# Design review of a minibinder against a MutT-like domain protein

The target was a MutT-like domain protein from Beutenbergiaceae.

Target sequence: MSTTADTAHPGDRPRVSGYVVVTRQRGGGTSGGGEENGGEPRDDVAGGTEVLLAHLSQAPDRDLPDAWTLPGGGLEHGEHPREAAVREVAEETGLVVVVGEQLGIDSLVHDSSHGPSHALRVVYRGDVVGGELRPEPDGSTDEAAWIPLARLGSLPLVELARTALAWAGLPTPGPSEP

Starting binder sequence: MSRLARVARILERRIRTFLRIAEALRKALDDPRRSDEILRKIFEQLLEAGFSVPRVFREYRRVRREERRGGGRR

Structure prediction before any mutation:
Amino acid sequence: MSTTADTAHPGDRPRVSGYVVVTRQRGGGTSGGGEENGGEPRDDVAGGTEVLLAHLSQAPDRDLPDAWTLPGGGLEHGEHPREAAVREVAEETGLVVVVGEQLGIDSLVHDSSHGPSHALRVVYRGDVVGGELRPEPDGSTDEAAWIPLARLGSLPLVELARTALAWAGLPTPGPSEP
Amino acid sequence: MSRLARVARILERRIRTFLRIAEALRKALDDPRRSDEILRKIFEQLLEAGFSVPRVFREYRRVRREERRGGGRR
Repeated sequence: MSTTADTAHPGDRPRVSGYVVVTRQRGGGTSGGGEENGGEPRDDVAGGTEVLLAHLSQAPDRDLPDAWTLPGGGLEHGEHPREAAVREVAEETGLVVVVGEQLGIDSLVHDSSHGPSHALRVVYRGDVVGGELRPEPDGSTDEAAWIPLARLGSLPLVELARTALAWAGLPTPGPSEP
Repeated sequence: MSRLARVARILERRIRTFLRIAEALRKALDDPRRSDEILRKIFEQLLEAGFSVPRVFREYRRVRREERRGGGRR
């Protein structure tokens, strides 16, 4: 009846990673000519706000979904999740960010070909302070871009990205909304 | 790839990130629109990145000792 299954499984340990939500405002004019006179208490955040995303690599040997995700990734040995988030943004996008508010921790267990796998993903808010946007040369992502919030409903997004945008208080329109 | 080569690659990545943060600090110091809050955050991240290098170097030394003592082939 009972069998021995006391072998430690690598997937039982959490794999920890750090990610960043980074936004920018896209101005309307080249010289600040967007003078909308009117007492609007709220800015057009959804209309001018863009978020930094990375596209999962479509290299044949990686077998990754055709989807967009937050920049970020797993800790190296001895690394704090904040450190990993900063490093991965630079590697995947070329941009240097400072990280601030921790927006949340996403923890999930999913089945894999090697048994249960635990992912623990720490998400931060960040601001760009340097660097130049460019795709990751050879890695798990193959494109980096500023994506308008209004366009997110038409893109395949990984669930982490949707969750993190909600934590950041950013609107995420539903799929296929014209 | 050997364990030693992997650790050396990790060290290289940490140094590269440190240098990118240092460049961002230098540029921010020259930017008249910078905020003191942003400057403080960049400086704190630079310091944190700098402390991470000795941690990786200790790992390198540990792996090298293990390979020398009982490790692979000649």

All structures and outcomes here were predicted by computation, and none was measured in an assay.

1. The first mutant combined Arg13→Lys in binder helix 1 with Gln45→Gly and Glu59→Gln in helix 2. Arg13 had formed salt bridges with target Glu76 and Glu91, Gln45 had hydrogen-bonded to the backbone of target Val97 and Val99, and Glu59 had rested against target His77. Under these substitutions, predicted affinity moved downward, and the starting binder remained the working design. The mutant could not be placed reliably on the target. Glycine cannot supply glutamine's side-chain bonds and tends to weaken helices, a plausible cause that was not isolated.

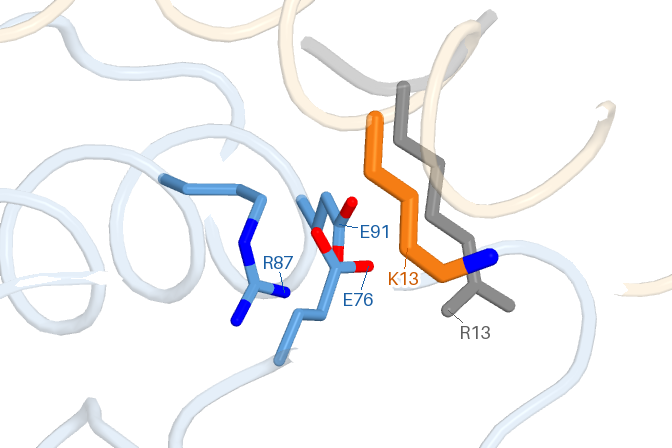
Arg13→Lys, overlaid on the earlier pose near target Glu76, Arg87 and Glu91, with the old side chain gray, the new one orange and target residues blue. In every panel, a dashed line is a polar contact in that particular model; some don't hold up in repeat predictions, and the text doesn't count them.

2. Ile10→Gln, Arg20→Leu and Lys41→Ala replaced residues that had touched target Glu76, Ala90 and Val98, respectively. Arg20 had also sat near the like charge of target Arg134. Predicted affinity was retained from the working design, and the substitutions were not kept. Gln10 and Ala41 preserved the earlier contacts, while Leu20 only grazed target Ala90 and Val96. None of the three original side chains appeared essential, although opposing effects could have cancelled.

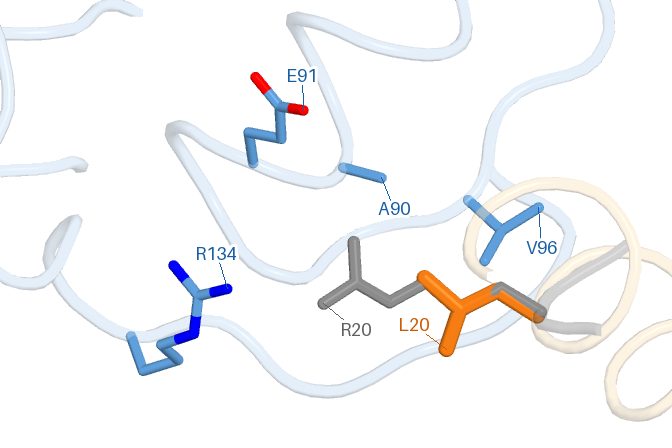
Arg20→Leu beside target Ala90, Glu91, Val96 and Arg134.

3. Arg14→Val replaced a helix 1 residue that had paired with target Glu79 and hydrogen-bonded to the backbone of target His77. The prediction showed essentially no change from the working design, which kept Arg14. Val14 had no consistent partner, but binder Gln45, Ser52 and Arg55 gained contacts with target Val86, Glu83 and Gly78, respectively. These helix 2 gains may have offset the loss, or Arg14 may have contributed little.

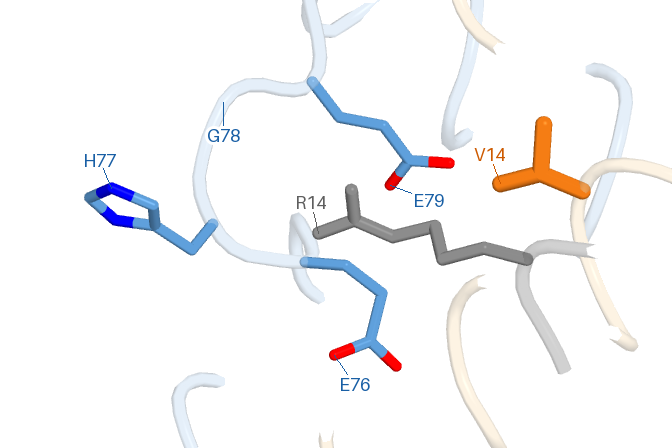
Arg14→Val beside target Glu76, His77, Gly78 and Glu79.

4. Arg20→Met changed the helix 1 residue lying against target Ala90 and near target Arg134. The computed verdict was a probable improvement, and Met20 entered the working design. It packed against target Ala90, Gly94 and Val96, while binder Arg13 gained a salt bridge to target Glu88. Methionine probably suited this nonpolar patch while relieving charge repulsion. Leucine had also removed the charge, without a net gain in mutant 2, so the reach of a flexible, unbranched side chain may have mattered.

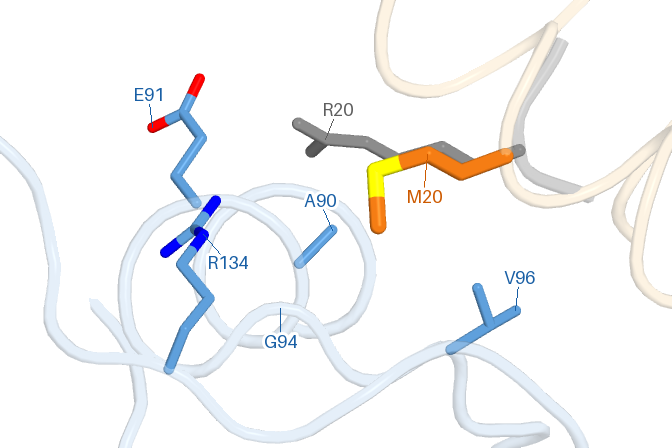
Arg20→Met beside target Ala90, Gly94, Val96 and Arg134.

5. Lys41→Glu, Ile42→Leu and Glu59→Met all fell in helix 2. Lys41 and Ile42 had shared target Val98, Ile42 had also reached target Val129, and Glu59 had brushed target His77. In this mutant, predicted recognition of the target was far poorer than in the working design, and the set was dropped. No dependable binding arrangement emerged to explain why. An added carboxylate near the valines or altered branching at position 42 could have disturbed packing.

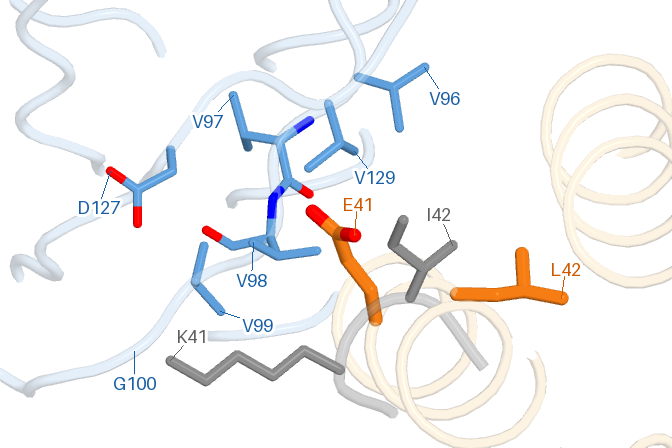
Ile42→Leu and Lys41→Glu, overlaid on the earlier pose near target Val96, Val98, Asp127 and Val129.

6. Gln45→Arg alone replaced the helix 2 residue that lay on target Val98 and bonded to the backbone of target Val97 and Val99. Under this substitution, predicted affinity moved sharply downward, so Gln45 stayed. The binder's position became uncertain. A glutamine amide can both donate and accept hydrogen bonds, which suits an exposed strand backbone. Arginine's side chain is longer, charged and only a donor, and probably could not reproduce that fit.

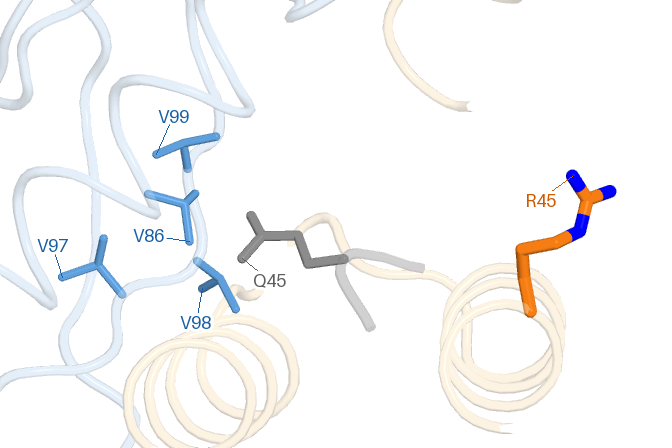
Gln45→Arg, overlaid on the earlier pose near target Val86, Val97, Val98 and Val99.

7. Arg14→Tyr and Glu59→Leu accompanied Gln45→Arg. Arg14 had been paired with target Glu76 and Glu79, Glu59 had skimmed target His77, and Gln45 had held the target strand. Predicted affinity was greatly diminished versus the working design, which stood. Again there was no trustworthy model of the complex. Arg45 alone had been enough for a large loss, so the other two substitutions could be judged only as failing to rescue it.

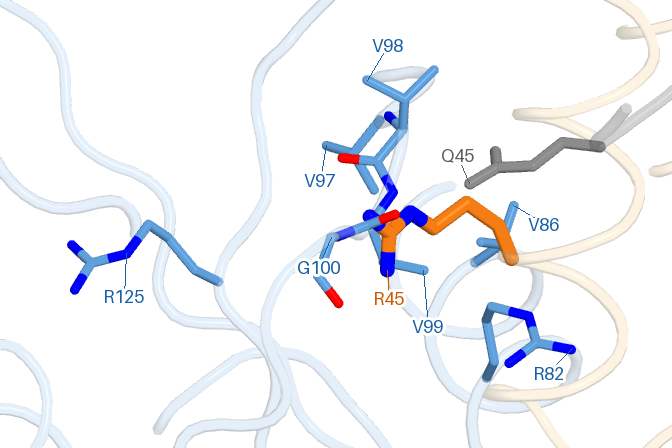
Gln45→Arg, overlaid on the earlier pose near target Arg82, Val86, Val97, Val99 and Arg125.

8. Arg13→Leu, Arg14→Glu and Ile42→Val came together. Between them, the arginines had engaged target Glu76, Glu79, Glu88 and Glu91, while Ile42 had covered target Val98 and Val129. The result was a large predicted regression from the working design, and nothing was carried forward. New contacts could not be assigned with confidence. Removing two positive charges and adding a negative one opposite a glutamate cluster was a likely cause, though Val42 may have contributed.

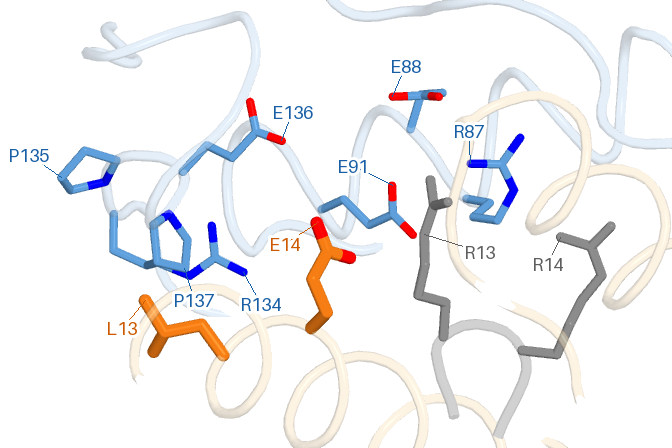
Arg13→Leu and Arg14→Glu, overlaid on the earlier pose near target Arg87, Glu88, Glu91 and Arg134.

9. Thr17→Ile, Glu48→Arg and Arg55→Trp spanned both helices. Thr17 had touched target Arg87, Glu48 had paired with target Arg82, and Arg55 had bonded to target Glu83 and the Gly78 backbone. The prediction was a probable impairment, and the mutant was set aside. Ile17 still met target Arg87, Arg48 scarcely reached target Glu83, and Trp55 leaned on target His77. Both helix 2 salt bridges were gone, as was the one from binder Arg13 to target Glu88, and the new packing apparently did not compensate.

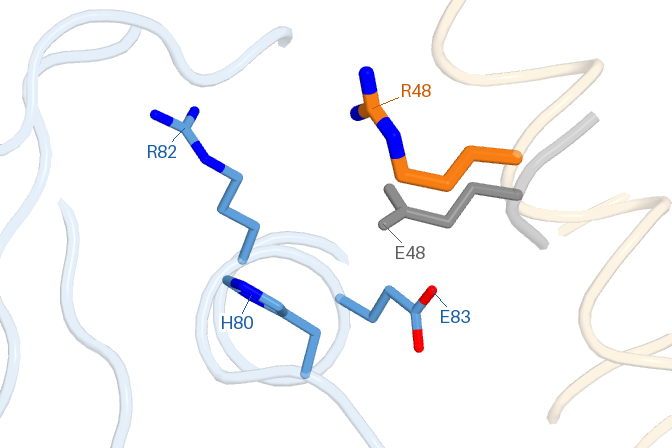
Glu48→Arg beside target His80, Arg82 and Glu83.

10. Ile10→Gln and Arg16→Asn in helix 1 were combined with Gly50→Ala in helix 2. Only Ile10 had made a steady contact, with target Glu76. Predicted recognition of the target improved over the working design, and all three were adopted. Gln10 still lay against that glutamate, while Asn16 and Ala50 had no regular partners, so the contacts did not explain the gain. Alanine may have steadied the helix, and glutamine may have suited its charged neighbor, although Gln10 had also appeared in the neutral mutant 2.

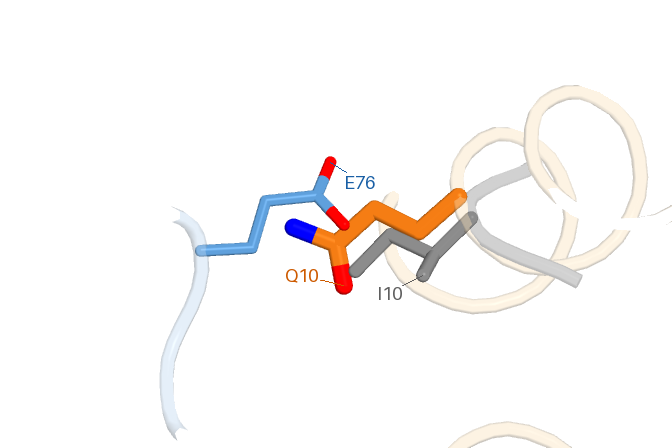
Ile10→Gln beside target Glu76.

11. Gln10→Ile and Met20→Arg restored two starting residues, alongside Glu37→Arg in helix 2. Gln10 had touched target Glu76, Met20 had covered target Ala90, Gly94 and Val96, and Glu37 had lacked a stable contact. Under these substitutions, modelled affinity moved downward, and none was kept. Ile10 held the same contact and Arg37 formed a salt bridge with target Asp127, but Arg20 packed only against target Ala90 and again approached target Arg134. Given mutant 4, losing methionine was the likeliest cause.

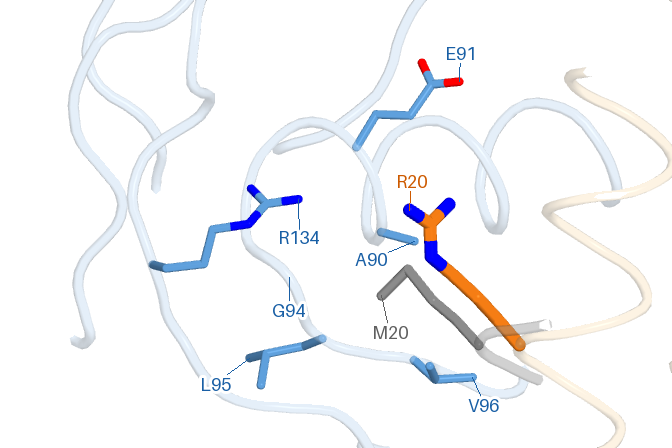
Met20→Arg beside target Ala90, Gly94, Val96 and Arg134.

12. Arg13→Ala, Arg14→Gly and Gln45→Glu replaced the two arginines facing the target's glutamate cluster and the amide bonded to its strand. Predicted affinity was diminished versus the working design, which was left unchanged. Ala13 made only glancing contacts, and Gly14 made none that lasted. Glu45 kept the backbone bond to target Val99 but lost the one to Val97, consistent with a carboxylate being unable to donate. Binder Glu48 also lost its salt bridge to target Arg82, so several losses probably added up.

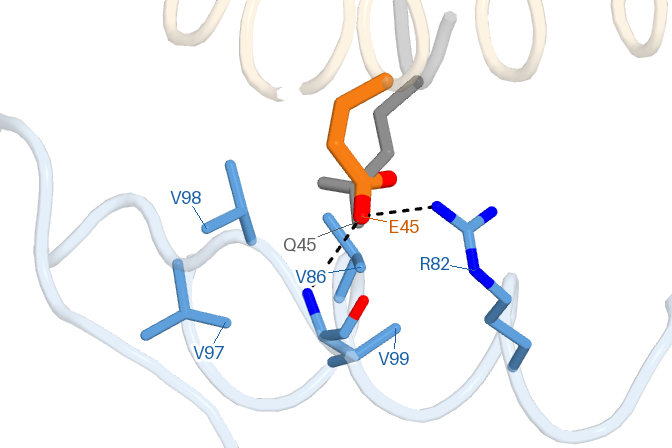
Gln45→Glu beside target Arg82, Val86, Val97, Val98 and Val99.

13. Glu12→Arg in helix 1, with Asp36→Ala and Glu37→Arg in helix 2, replaced three acidic residues that had no persistent target contact. The result was a predicted improvement on the working design, and all three were carried forward. The new residues also lacked steady partners, and the Arg37 salt bridge of mutant 11 did not recur. Direct contacts therefore gave no explanation, although a more positive binder may have better complemented the acidic target.

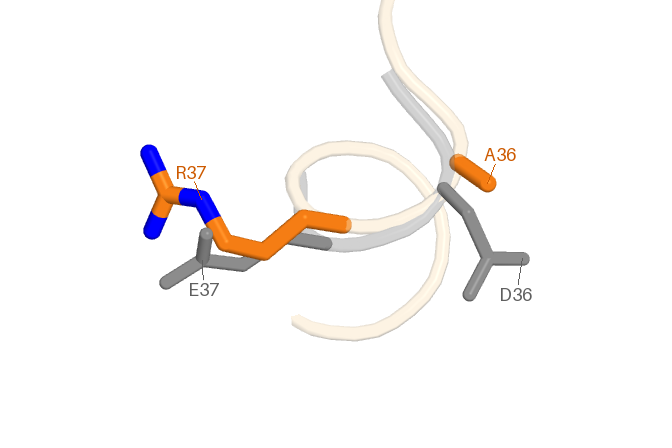
Glu37→Arg and Asp36→Ala, with no target residue near enough to be drawn.

14. Arg34→Ile in the binder's loop was combined with Ile38→Lys and Gln45→Ser in helix 2. Arg34 had hydrogen-bonded to the backbone of target Val129, Ile38 had grazed that valine, and Gln45 had bonded to target Val97 and Val99. The computed verdict was a probable impairment, and the set was discarded. Lys38 lay against target Val129, but Ile34 lost contact and Ser45 only brushed target Val86, Val97 and Val98. Serine was probably too short to bond to the strand, and losing the loop's hydrogen bond may have added to the cost.

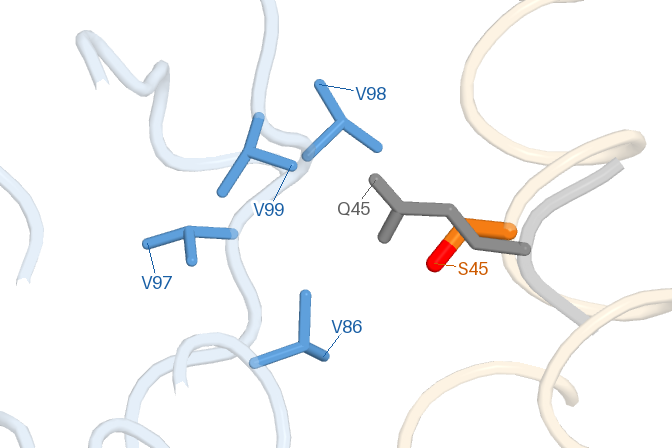
Gln45→Ser beside target Val86, Val97, Val98 and Val99.

15. Arg14→Thr, Glu48→Lys and Arg55→His altered three charged residues. Arg14 had paired with target Glu76 and Glu79, Glu48 had paired with target Arg82, and Arg55 had bonded to the backbone of target Gly78. Predicted recognition was poorer than in the working design, which was retained. Thr14 had no steady partner, while Lys48 and His55 made only faint contact with target Glu83 and His77, respectively. Because mutant 3 had tolerated losing Arg14, the helix 2 substitutions were the stronger suspects, including the positive charge placed near target Arg82.

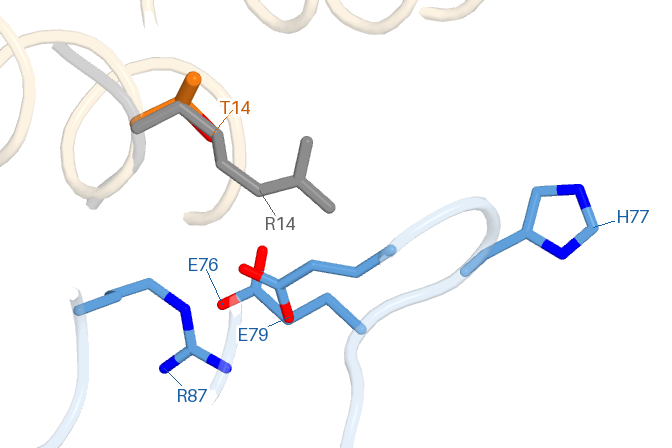
Arg14→Thr beside target Glu76, His77, Glu79 and Arg87.

16. Arg13→Pro and Arg14→Gln were joined by Ile42→Val. The arginines had bridged to the four clustered target glutamates, and Ile42 had rested on target Val98 and Val129. Under these substitutions, predicted affinity moved steeply downward, and the mutant was dropped. Val42 kept both contacts, but Pro13 hardly reached target Glu91, and Gln14 offered only a hydrogen bond to target Glu76. The lost salt bridges, together with proline's tendency to break a helix, probably accounted for most of the decline.

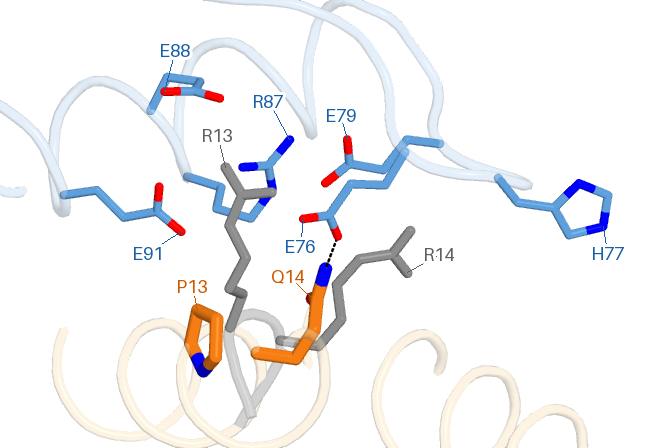
Arg14→Gln and Arg13→Pro beside target Glu76, Glu79, Arg87, Glu88 and Glu91.

17. Lys41→Ala, Phe51→Asp and Pro54→Ile all lay in helix 2. Lys41 had touched target Val98, while the other two had no consistent target contact. Predicted affinity improved over the working design, and all three were adopted. Ala41 only skimmed the valine, and Asp51 and Ile54 found no steady partners. Binder Glu48 no longer pressed against the like charge of target Glu83. That relief, or a more regular helix without proline, may have helped, but no single substitution could be credited.

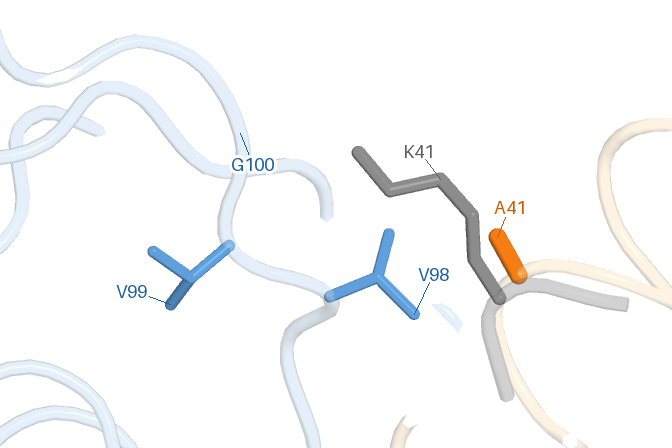
Lys41→Ala beside target Val98, Val99 and Gly100.

Mutant 17 was the best design overall, predicted to bind far better than the starting binder and with a confidently modelled interface. It carried Ile10→Gln, Glu12→Arg, Arg16→Asn, Arg20→Met, Asp36→Ala, Glu37→Arg, Lys41→Ala, Gly50→Ala, Phe51→Asp and Pro54→Ile.

Final binder sequence: MSRLARVARQLRRRINTFLMIAEALRKALDDPRRSARILRAIFEQLLEAADSVIRVFREYRRVRREERRGGGRR

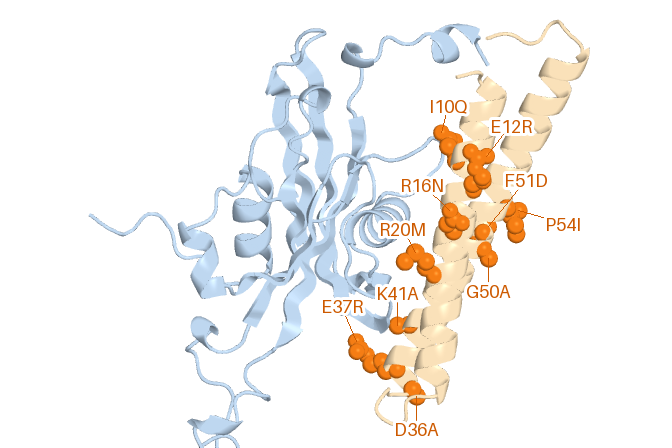
The whole final complex, with the target pale blue, the binder pale orange and side chains that differ from the start shown as orange spheres.

The predictions most clearly favored two binder residues, each supported by a single substitution: glutamine at 45, bonding to the backbone of target Val97 and Val99, and methionine at 20, covering target Ala90, Gly94 and Val96. Nonpolar binder residues Ile21, Ala24 and Ile42 completed the packing over target Val96 and Val129. On the weaker evidence of combined substitutions, the predictions favored arginine at 13 for target Glu76, Glu88 and Glu91, glutamate at 48 for target Arg82, arginine at 55 for target Gly78 and Glu83, and perhaps arginine at 34 for the backbone of target Val129. Binder positions 10 and 14 were more forgiving, and 41 accepted alanine.

Away from the interface, the predictions appeared to favor fewer acidic residues and more helix-forming ones. They argued against replacing binder Gln45, restoring arginine at 20, removing the positive charge at 13, reversing the charge at 48, or putting proline or glycine into the contacting helices.